# Fitting a helical minibinder to ZapA

The site on the bacterial cell division protein ZapA posed a mixed chemical problem. A greasy patch made of Leu39, Phe43, Met54, Leu57 and Leu58 lay between charged residues, with Glu42 and Arg50 nearby and an acidic row of Asp61, Glu62 and Glu65 at one end. A binder had to cover the hydrophobic surface without leaving those charges stranded.

Target sequence: MGQVTVTLNGRTYRLRCDDGEEQRLLALADYVREKVDGLVREFGQIGEDRLLLMACLLLSDELFECREQLLHGGRRPDYRDAAGGSSDRVRSAAR

Starting binder, 87 residues: MSEEEELRRRIRRKIFLFSVALSLLSAEAEREGNEEMKEAVRELERLLEKIKSAGSEEEIVREMRNFERALKKFRKRFMGGEEEENQ

Predicted complex (target, then binder):
């Protein structure tokens, strides 16, 4: 059983992981820490729980944006779902 | 993506983060019963509305800088250790 130590906004966490997963967990933690550090620079120390909530929302927004780019970059046919998305973005080849 | 489109995306994300942060600060001011903090958050909310209602990119950038400047003053007053804190 592996273990890593992560420092985030001045607080230390000891996390257990499967053997061989240490570097992946550290990389994930580094990405989260960079988001939190940026939020602290912008908004100050508004509270650890609030900073983590904002980091989660920021990461989720990045995920949704990335998923949208993958769907359109794969040149899939425009497929309207129940959410009522706009088809204008399907014609985005600007060269 | 063009540089202009990337700038617009970054501005949109900042507006999103500002909106979330103000909601959290407003809830904290209410929970603590801190009337000075409540009023300061309302002022920041008014400034955020100016960013959202701006008609040009130049106006958006200008109003965003005004908001960020006011946010720094808010942080110094309520979070930076120059003032007494209720925490």
């Amino acid at each position: 059983m592996g273990q890593v130590t992560v420092t985030l906004n001045g607080r230390t966490y000891r996390l257990r992981c499967d053997d061989g997963e240490e570097q992946r967990l550290l990389a994930l933690a580094d990405y989260v820490r960079e988001k939190v550090d940026g939020l602290v620079r912008e908004f100050g120390q508004i509270g650890e729980d609030r900073l983590l909530l904002m980091a989660c929302l920021l990461l989720s927004d990045e995920l949704f944006e990335c998923r949208e780019q993958l769907l359109h970059g794969g040149r899939r046919p425009d497929y309207r779902d129940a959410a009522g998305g706009s088809s204008d973005r399907v014609r985005s080849a600007a060269r | 993506m063009s540089e202009e489109e990337e700038l617009r995306r970054r501005i949109r994300r900042k507006i999103f983060l500002f909106s979330v942060a103000l909601s959290l600060l407003s809830a904290e001011a209410e929970r603590e019963g801190n009337e000075e903090m409540k009023e300061a958050v309302r002022e920041l909310e008014r400034l955020l509305e100016k960013i959202k209602s701006a008609g040009s990119e130049e106006e958006i950038v200008r109003e965003m800088r005004n908001f960020e400047r006011a946010l720094k003053k808010f942080r110094k007053r309520f979070m930076g250790g120059e003032e007494e804190e209720n925490q």

All structures and effects on binding described here came from computation, not experiment. Each design was made from the best design so far, and edits always refer to the binder.

## The charged rim

The first edit, E28I, replaced a helix 1 glutamate that packed against the target's Arg50 and formed a salt bridge with it. Carrying E28I, the binder was predicted to interact more weakly than the starting design. No reliable pose emerged, but losing the charge partner for Arg50 was a plausible cause.

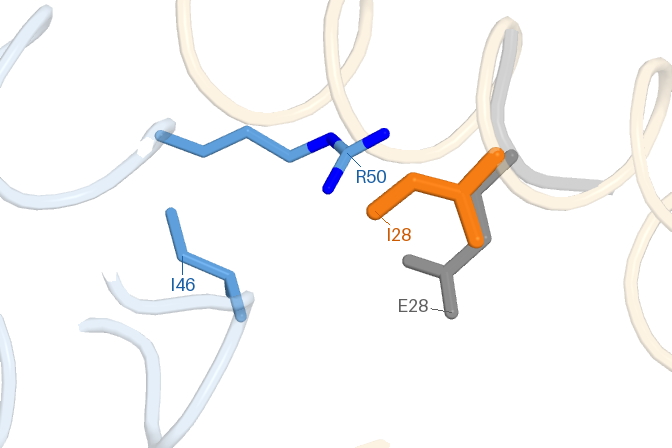
E28I is shown near the target's Ile46 and Arg50, with the old side chain gray, the new one orange and target residues blue. Each close-up shows one of several predicted models, with close polar atoms joined by dashes; some don't hold up in repeat predictions, and the text doesn't count them.

R12H+R31Y changed two helix 1 arginines: Arg12 grazed the target's Asp61 and Glu65, while Arg31 sat near the like-charged Arg50. As far as predicted binding went, the pair was detrimental. The pose was uncertain, and neither edit could be blamed individually.

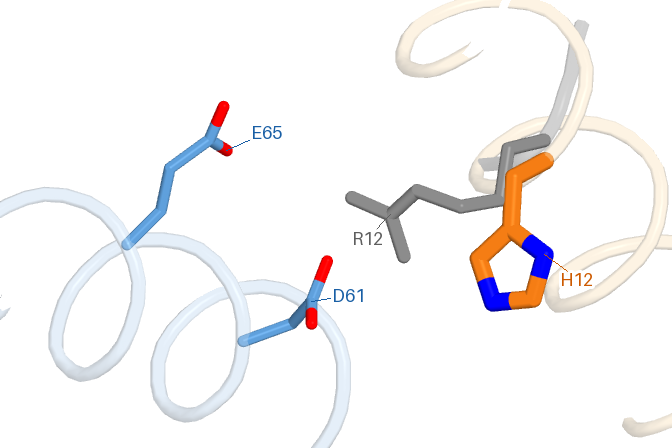
R12H is overlaid on the earlier pose beside the target's Asp61 and Glu65.

R75I, on helix 3, removed an arginine that hydrogen-bonded to the backbone of the target's Arg41 and packed on Phe43 and Gly44. With R75I in place, modelled binding was weaker. The model could not place this variant confidently, though isoleucine's inability to donate a side-chain hydrogen bond may have mattered.

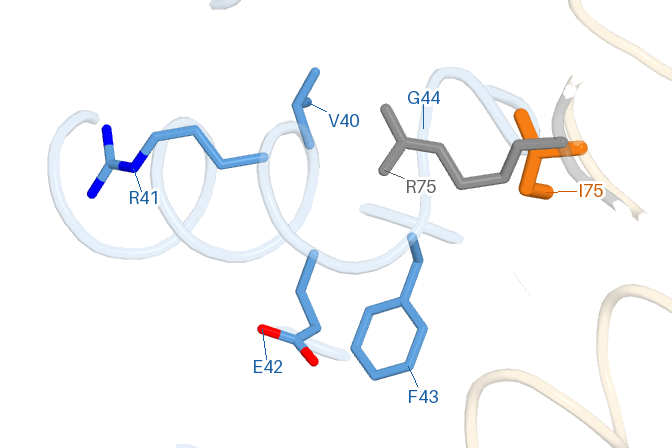
R75I is overlaid on the earlier pose next to target residues Val40 through Gly44.

## Helix 1 along the hydrophobic patch

L17V shortened a central leucine that touched the target's Leu39, Phe43, Met54 and Leu58. Judged against the starting design, its predicted hold was neither firmer nor looser, so Leu17 stayed. Valine reached only Phe43 and Leu58, while the binder's Arg12 gained a salt bridge to Asp61, perhaps offsetting the lost packing.

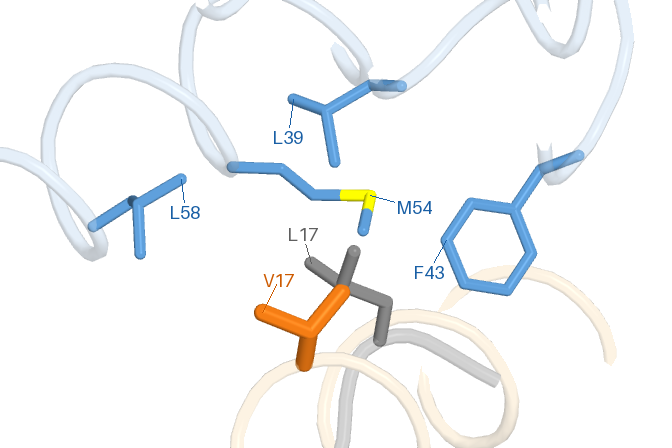
L17V is shown among the target's Leu39, Phe43, Met54 and Leu58.

In R13K+L24K, the outgoing Arg13 had packed on the target's Leu58 and paired with Asp61, Glu62 and Glu65, and Leu24 had rested on Arg50 and Met54. This sequence was computed to bind far more loosely, with no dependable pose. Lysine might have bridged several acids less well than arginine, or been unwelcome beside Arg50 and Met54; the two effects were not separated.

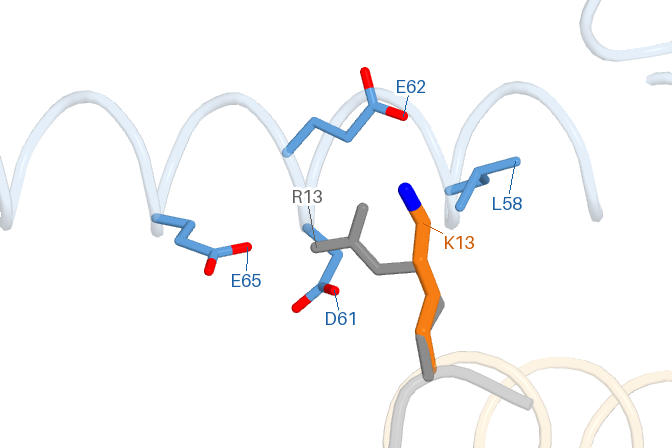
R13K is overlaid on the earlier pose with the target's Leu58, Asp61, Glu62 and Glu65.

R9Q+A21K altered Arg9, which formed a salt bridge with the target's Glu65, and Ala21, which packed on Phe43 and Met54. According to the prediction, this variant bound far worse. Its pose was unresolved. I suspected the long, charged lysine in a snug hydrophobic spot, although the glutamine could have contributed.

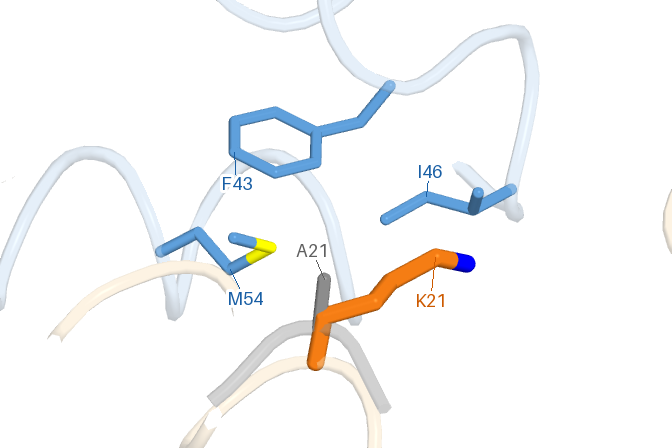
A21K is shown near the target's Phe43, Ile46 and Met54.

L24F put an aromatic ring where leucine had packed on the target's Arg50 and Met54. Carrying it, the binder formed a stronger predicted interaction, and this became the best design so far. Phe24 kept both partners, while the binder's Val20 gained contact with Met54, Arg75 with Glu42 and Met79 with Gly44. The broader ring probably helped the surfaces settle together.

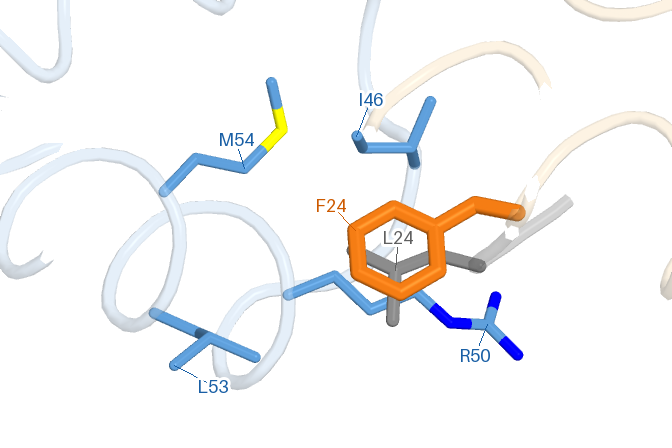
L24F is shown with the target's Ile46, Arg50, Leu53 and Met54.

## The acidic end and the binder's outer positions

R9L+E83L replaced the arginine paired with the target's Glu65 and a loop glutamate that made no lasting contact. For predicted binding, the combination was beneficial, and both edits were kept. Leu9 still packed on Glu65, while Leu83 found no steady partner. The salt bridge was evidently dispensable here, but the contacts did not explain the gain.

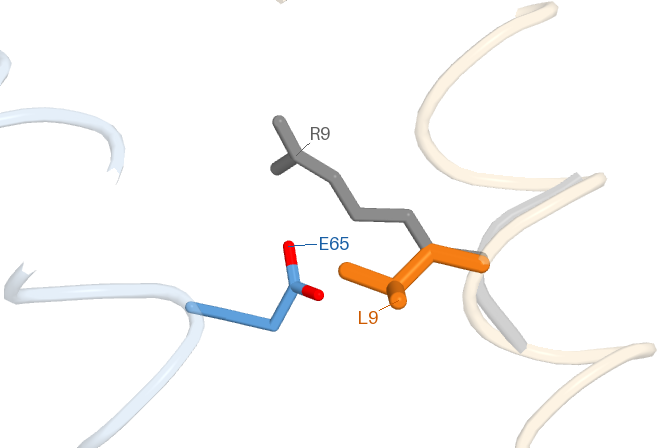
R9L is shown beside the target's Glu65, with the old binder overlaid on the new pose.

E57I changed a helix 3 glutamate with no steady target contact. With it in place, computed binding was about the same as for the best design so far, and it was set aside. Isoleucine stayed clear of the target too.

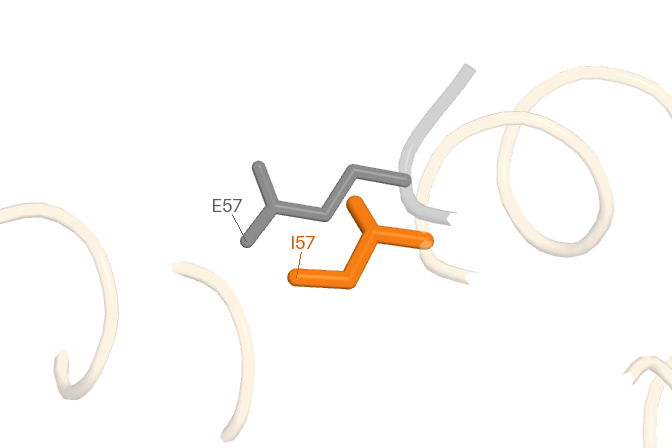
E57I is shown with no target residue close enough to draw.

## The surroundings of Phe43 and Glu65

L17F+R75M changed Leu17, then packed on the target's Leu39, Phe43 and Met54, and Arg75, which touched Phe43 and hydrogen-bonded to the backbone of Arg41 and Glu42. Against the best design so far, the predicted hold was far looser. No trustworthy pose was found; crowding at 17 and lost hydrogen bonds at 75 were both candidates.

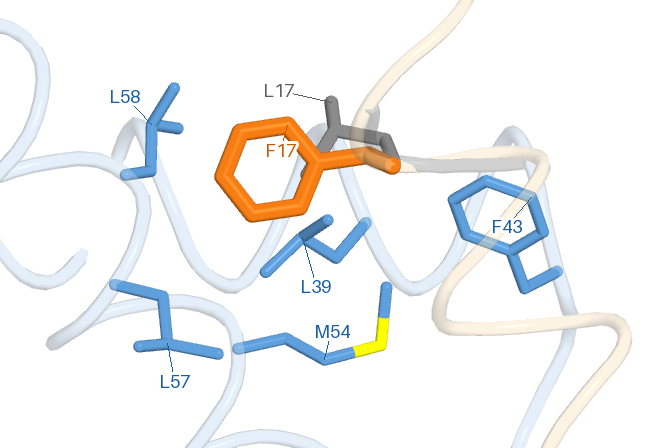
L17F is shown among the target's Leu39, Phe43, Met54, Leu57 and Leu58.

L9I swapped the leucine resting on the target's Glu65 for its isomer. This sequence bound with essentially unchanged predicted tightness and was not adopted. The pose shifted, but Ile9 made the same contact, suggesting either shape would serve.

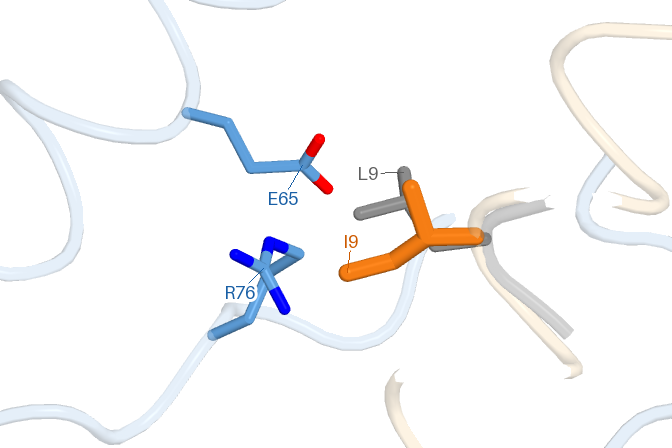
L9I is shown near the target's Glu65 and Arg76, with the old binder overlaid on the new pose.

L17F was next tried alone, again replacing the leucine against the target's Leu39, Phe43 and Met54. According to the prediction, it bound far worse than the best design so far. The ring left Leu39 and Phe43, lying instead on Met54, Leu57 and Leu58, and the binder moved. Some new contacts formed, but the binder's Arg12 lost its salt bridge to Asp61 and Leu9 left Glu65. Phenylalanine seemed too bulky for the original seat, which could also have accounted for the double edit's result.

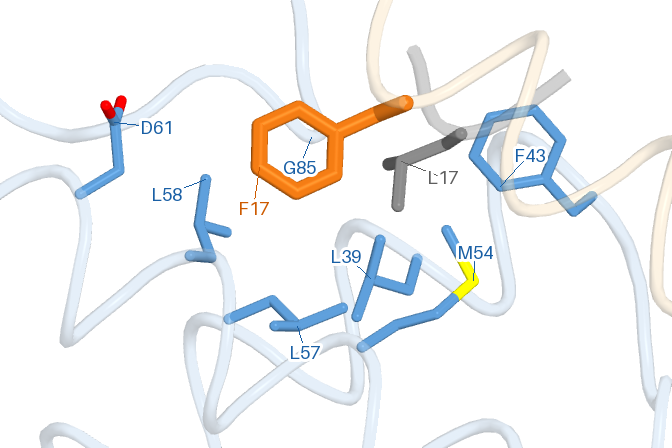
L17F is shown with target residues including Leu39, Phe43, Met54, Leu57 and Leu58.

L25Y enlarged a helix 1 leucine that only brushed the target's Ile46. Carrying L25Y, the binder formed a stronger modelled interaction, and the edit was retained. In a shifted pose, Tyr25 packed on Ile46 and hydrogen-bonded to the backbone of Phe43. Tyrosine likely suited this edge by offering both a ring and a polar tip.

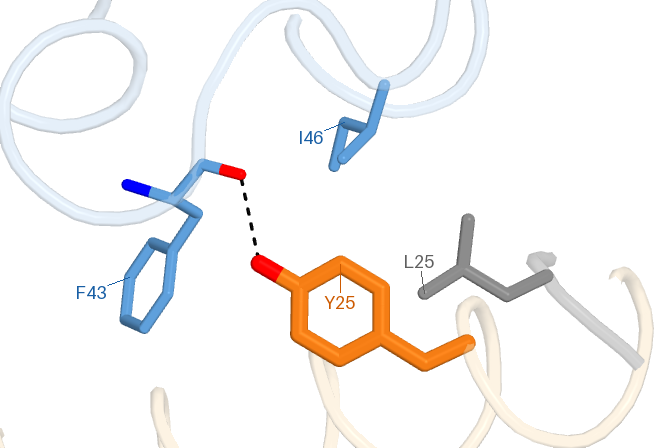
L25Y is shown beside the target's Phe43 and Ile46.

A21S+E82W changed the alanine against the target's Phe43 and a loop glutamate without a steady partner. For computed binding, the pair was detrimental. The pose moved, with Ser21 still on Phe43 and Trp82 making no lasting contact. A hydroxyl in greasy surroundings may have been costly, though serine was not tested alone.

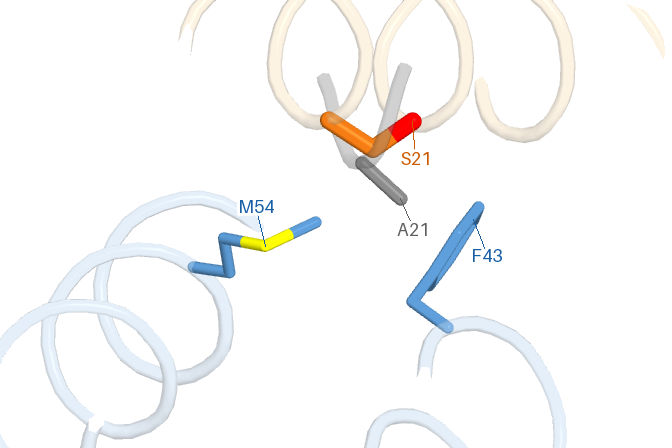
A21S is shown near the target's Phe43 and Met54.

A21V gave that same alanine on the target's Phe43 a larger nonpolar side chain. With it in place, predicted binding was weaker than for the best design so far. Valine touched Phe43, Ile46 and Met54, but the pose shifted. More contacts did not mean a better fit, and all the substitutions tried here were consistent with room for little beyond a methyl group.

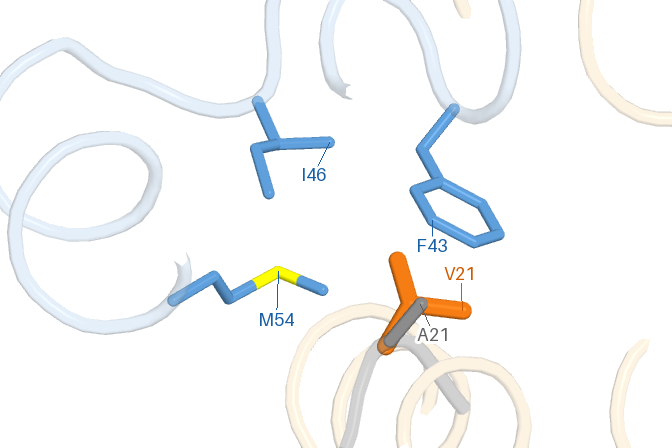
A21V is shown among the target's Phe43, Ile46 and Met54.

## The margins of helices 1 and 3

R8A+L9I+E68K changed Arg8, which grazed the target's Ala93, Leu9 on Glu65, and Glu68, which sat near the like-charged Glu42. Judged against the best design so far, the predicted hold was firmer, so all three went forward. In the shifted pose, Ala8 and Ile9 kept their predecessors' contacts and Lys68 just reached Glu42. Relief of charge repulsion was a reasonable guess, since L9I alone had been neutral, but E68K was never isolated.

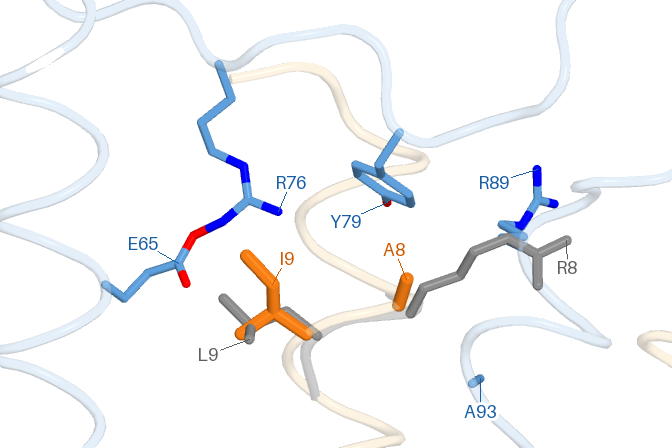
R8A and L9I are shown with target residues including Glu65 and Ala93, with the old binder overlaid on the new pose.

F16M+I60T replaced Phe16, packed on the target's Leu57, and Ile60, which skimmed Val90 and Ala93. This sequence was predicted to bind more tightly and became the best design so far. The pose shifted again, leaving Met16 lightly touching Leu57, Leu58 and Asp61, and Thr60 without a steady contact. These contacts offered no clear explanation.

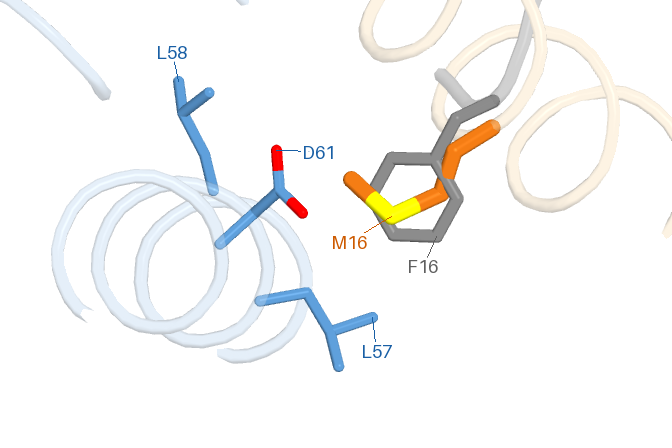
F16M is shown near the target's Leu57, Leu58 and Asp61.

E57I was retried on this background, where the binder's Glu57 still had no steady partner. According to the prediction, it bound about as well as the best design so far, and it was left out. Ile57 remained out of contact, and the binder lost Arg12's salt bridge to Glu65 and Leu71's packing on Glu42 without evident cost.

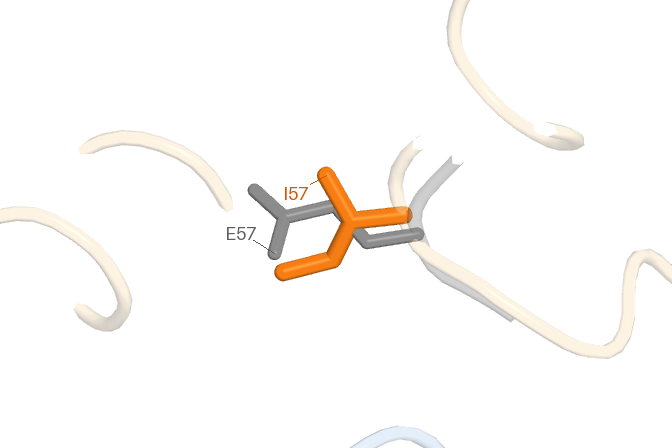
E57I is shown with the old binder overlaid on the new pose and no target residue near enough to draw.

## What ZapA asks of a binder

The best design overall carried R8A+R9I+F16M+L24F+L25Y+I60T+E68K+E83L. It was predicted to bind far better than the start, with a confidently modelled interface.

Final sequence: MSEEEELAIRIRRKIMLFSVALSFYSAEAEREGNEEMKEAVRELERLLEKIKSAGSEEETVREMRNFKRALKKFRKRFMGGELEENQ

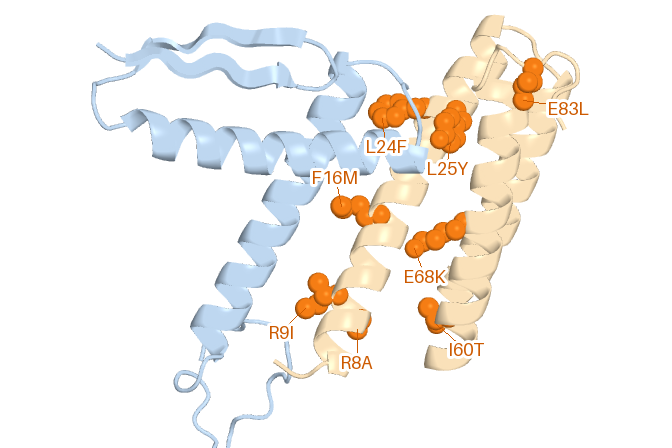
The final complex is shown with the target pale blue, the binder pale orange and side chains that differ from the start as orange spheres.

The predictions favored a carefully sized hydrophobic face on helix 1, centered on the target's Phe43 and Met54. Binder position 17 suited a medium aliphatic side chain and position 21 an alanine, with Phe18 and Val20 packing alongside. Aromatic bulk paid off toward the edge, with Phe24 over the target's Ile46, Arg50 and Met54, and Tyr25 reaching the Phe43 backbone.

Around that face, the favored design set the binder's Arg12 and Arg13 against the acidic row and Lys14 against Glu42. Helix 3 added packing from Leu71 and Met79, and backbone hydrogen bonds from Arg75. Position 9 accepted leucine or isoleucine, and position 57 appeared indifferent.

The predictions argued against phenylalanine at 17, enlarging Ala21, and replacing Arg75 or Glu28 with isoleucine, although Glu28's salt bridge was no longer a steady contact in the final model. More tentatively, since the evidence came from combined edits, they discouraged lysine within the hydrophobic face and an acid facing the target's Glu42.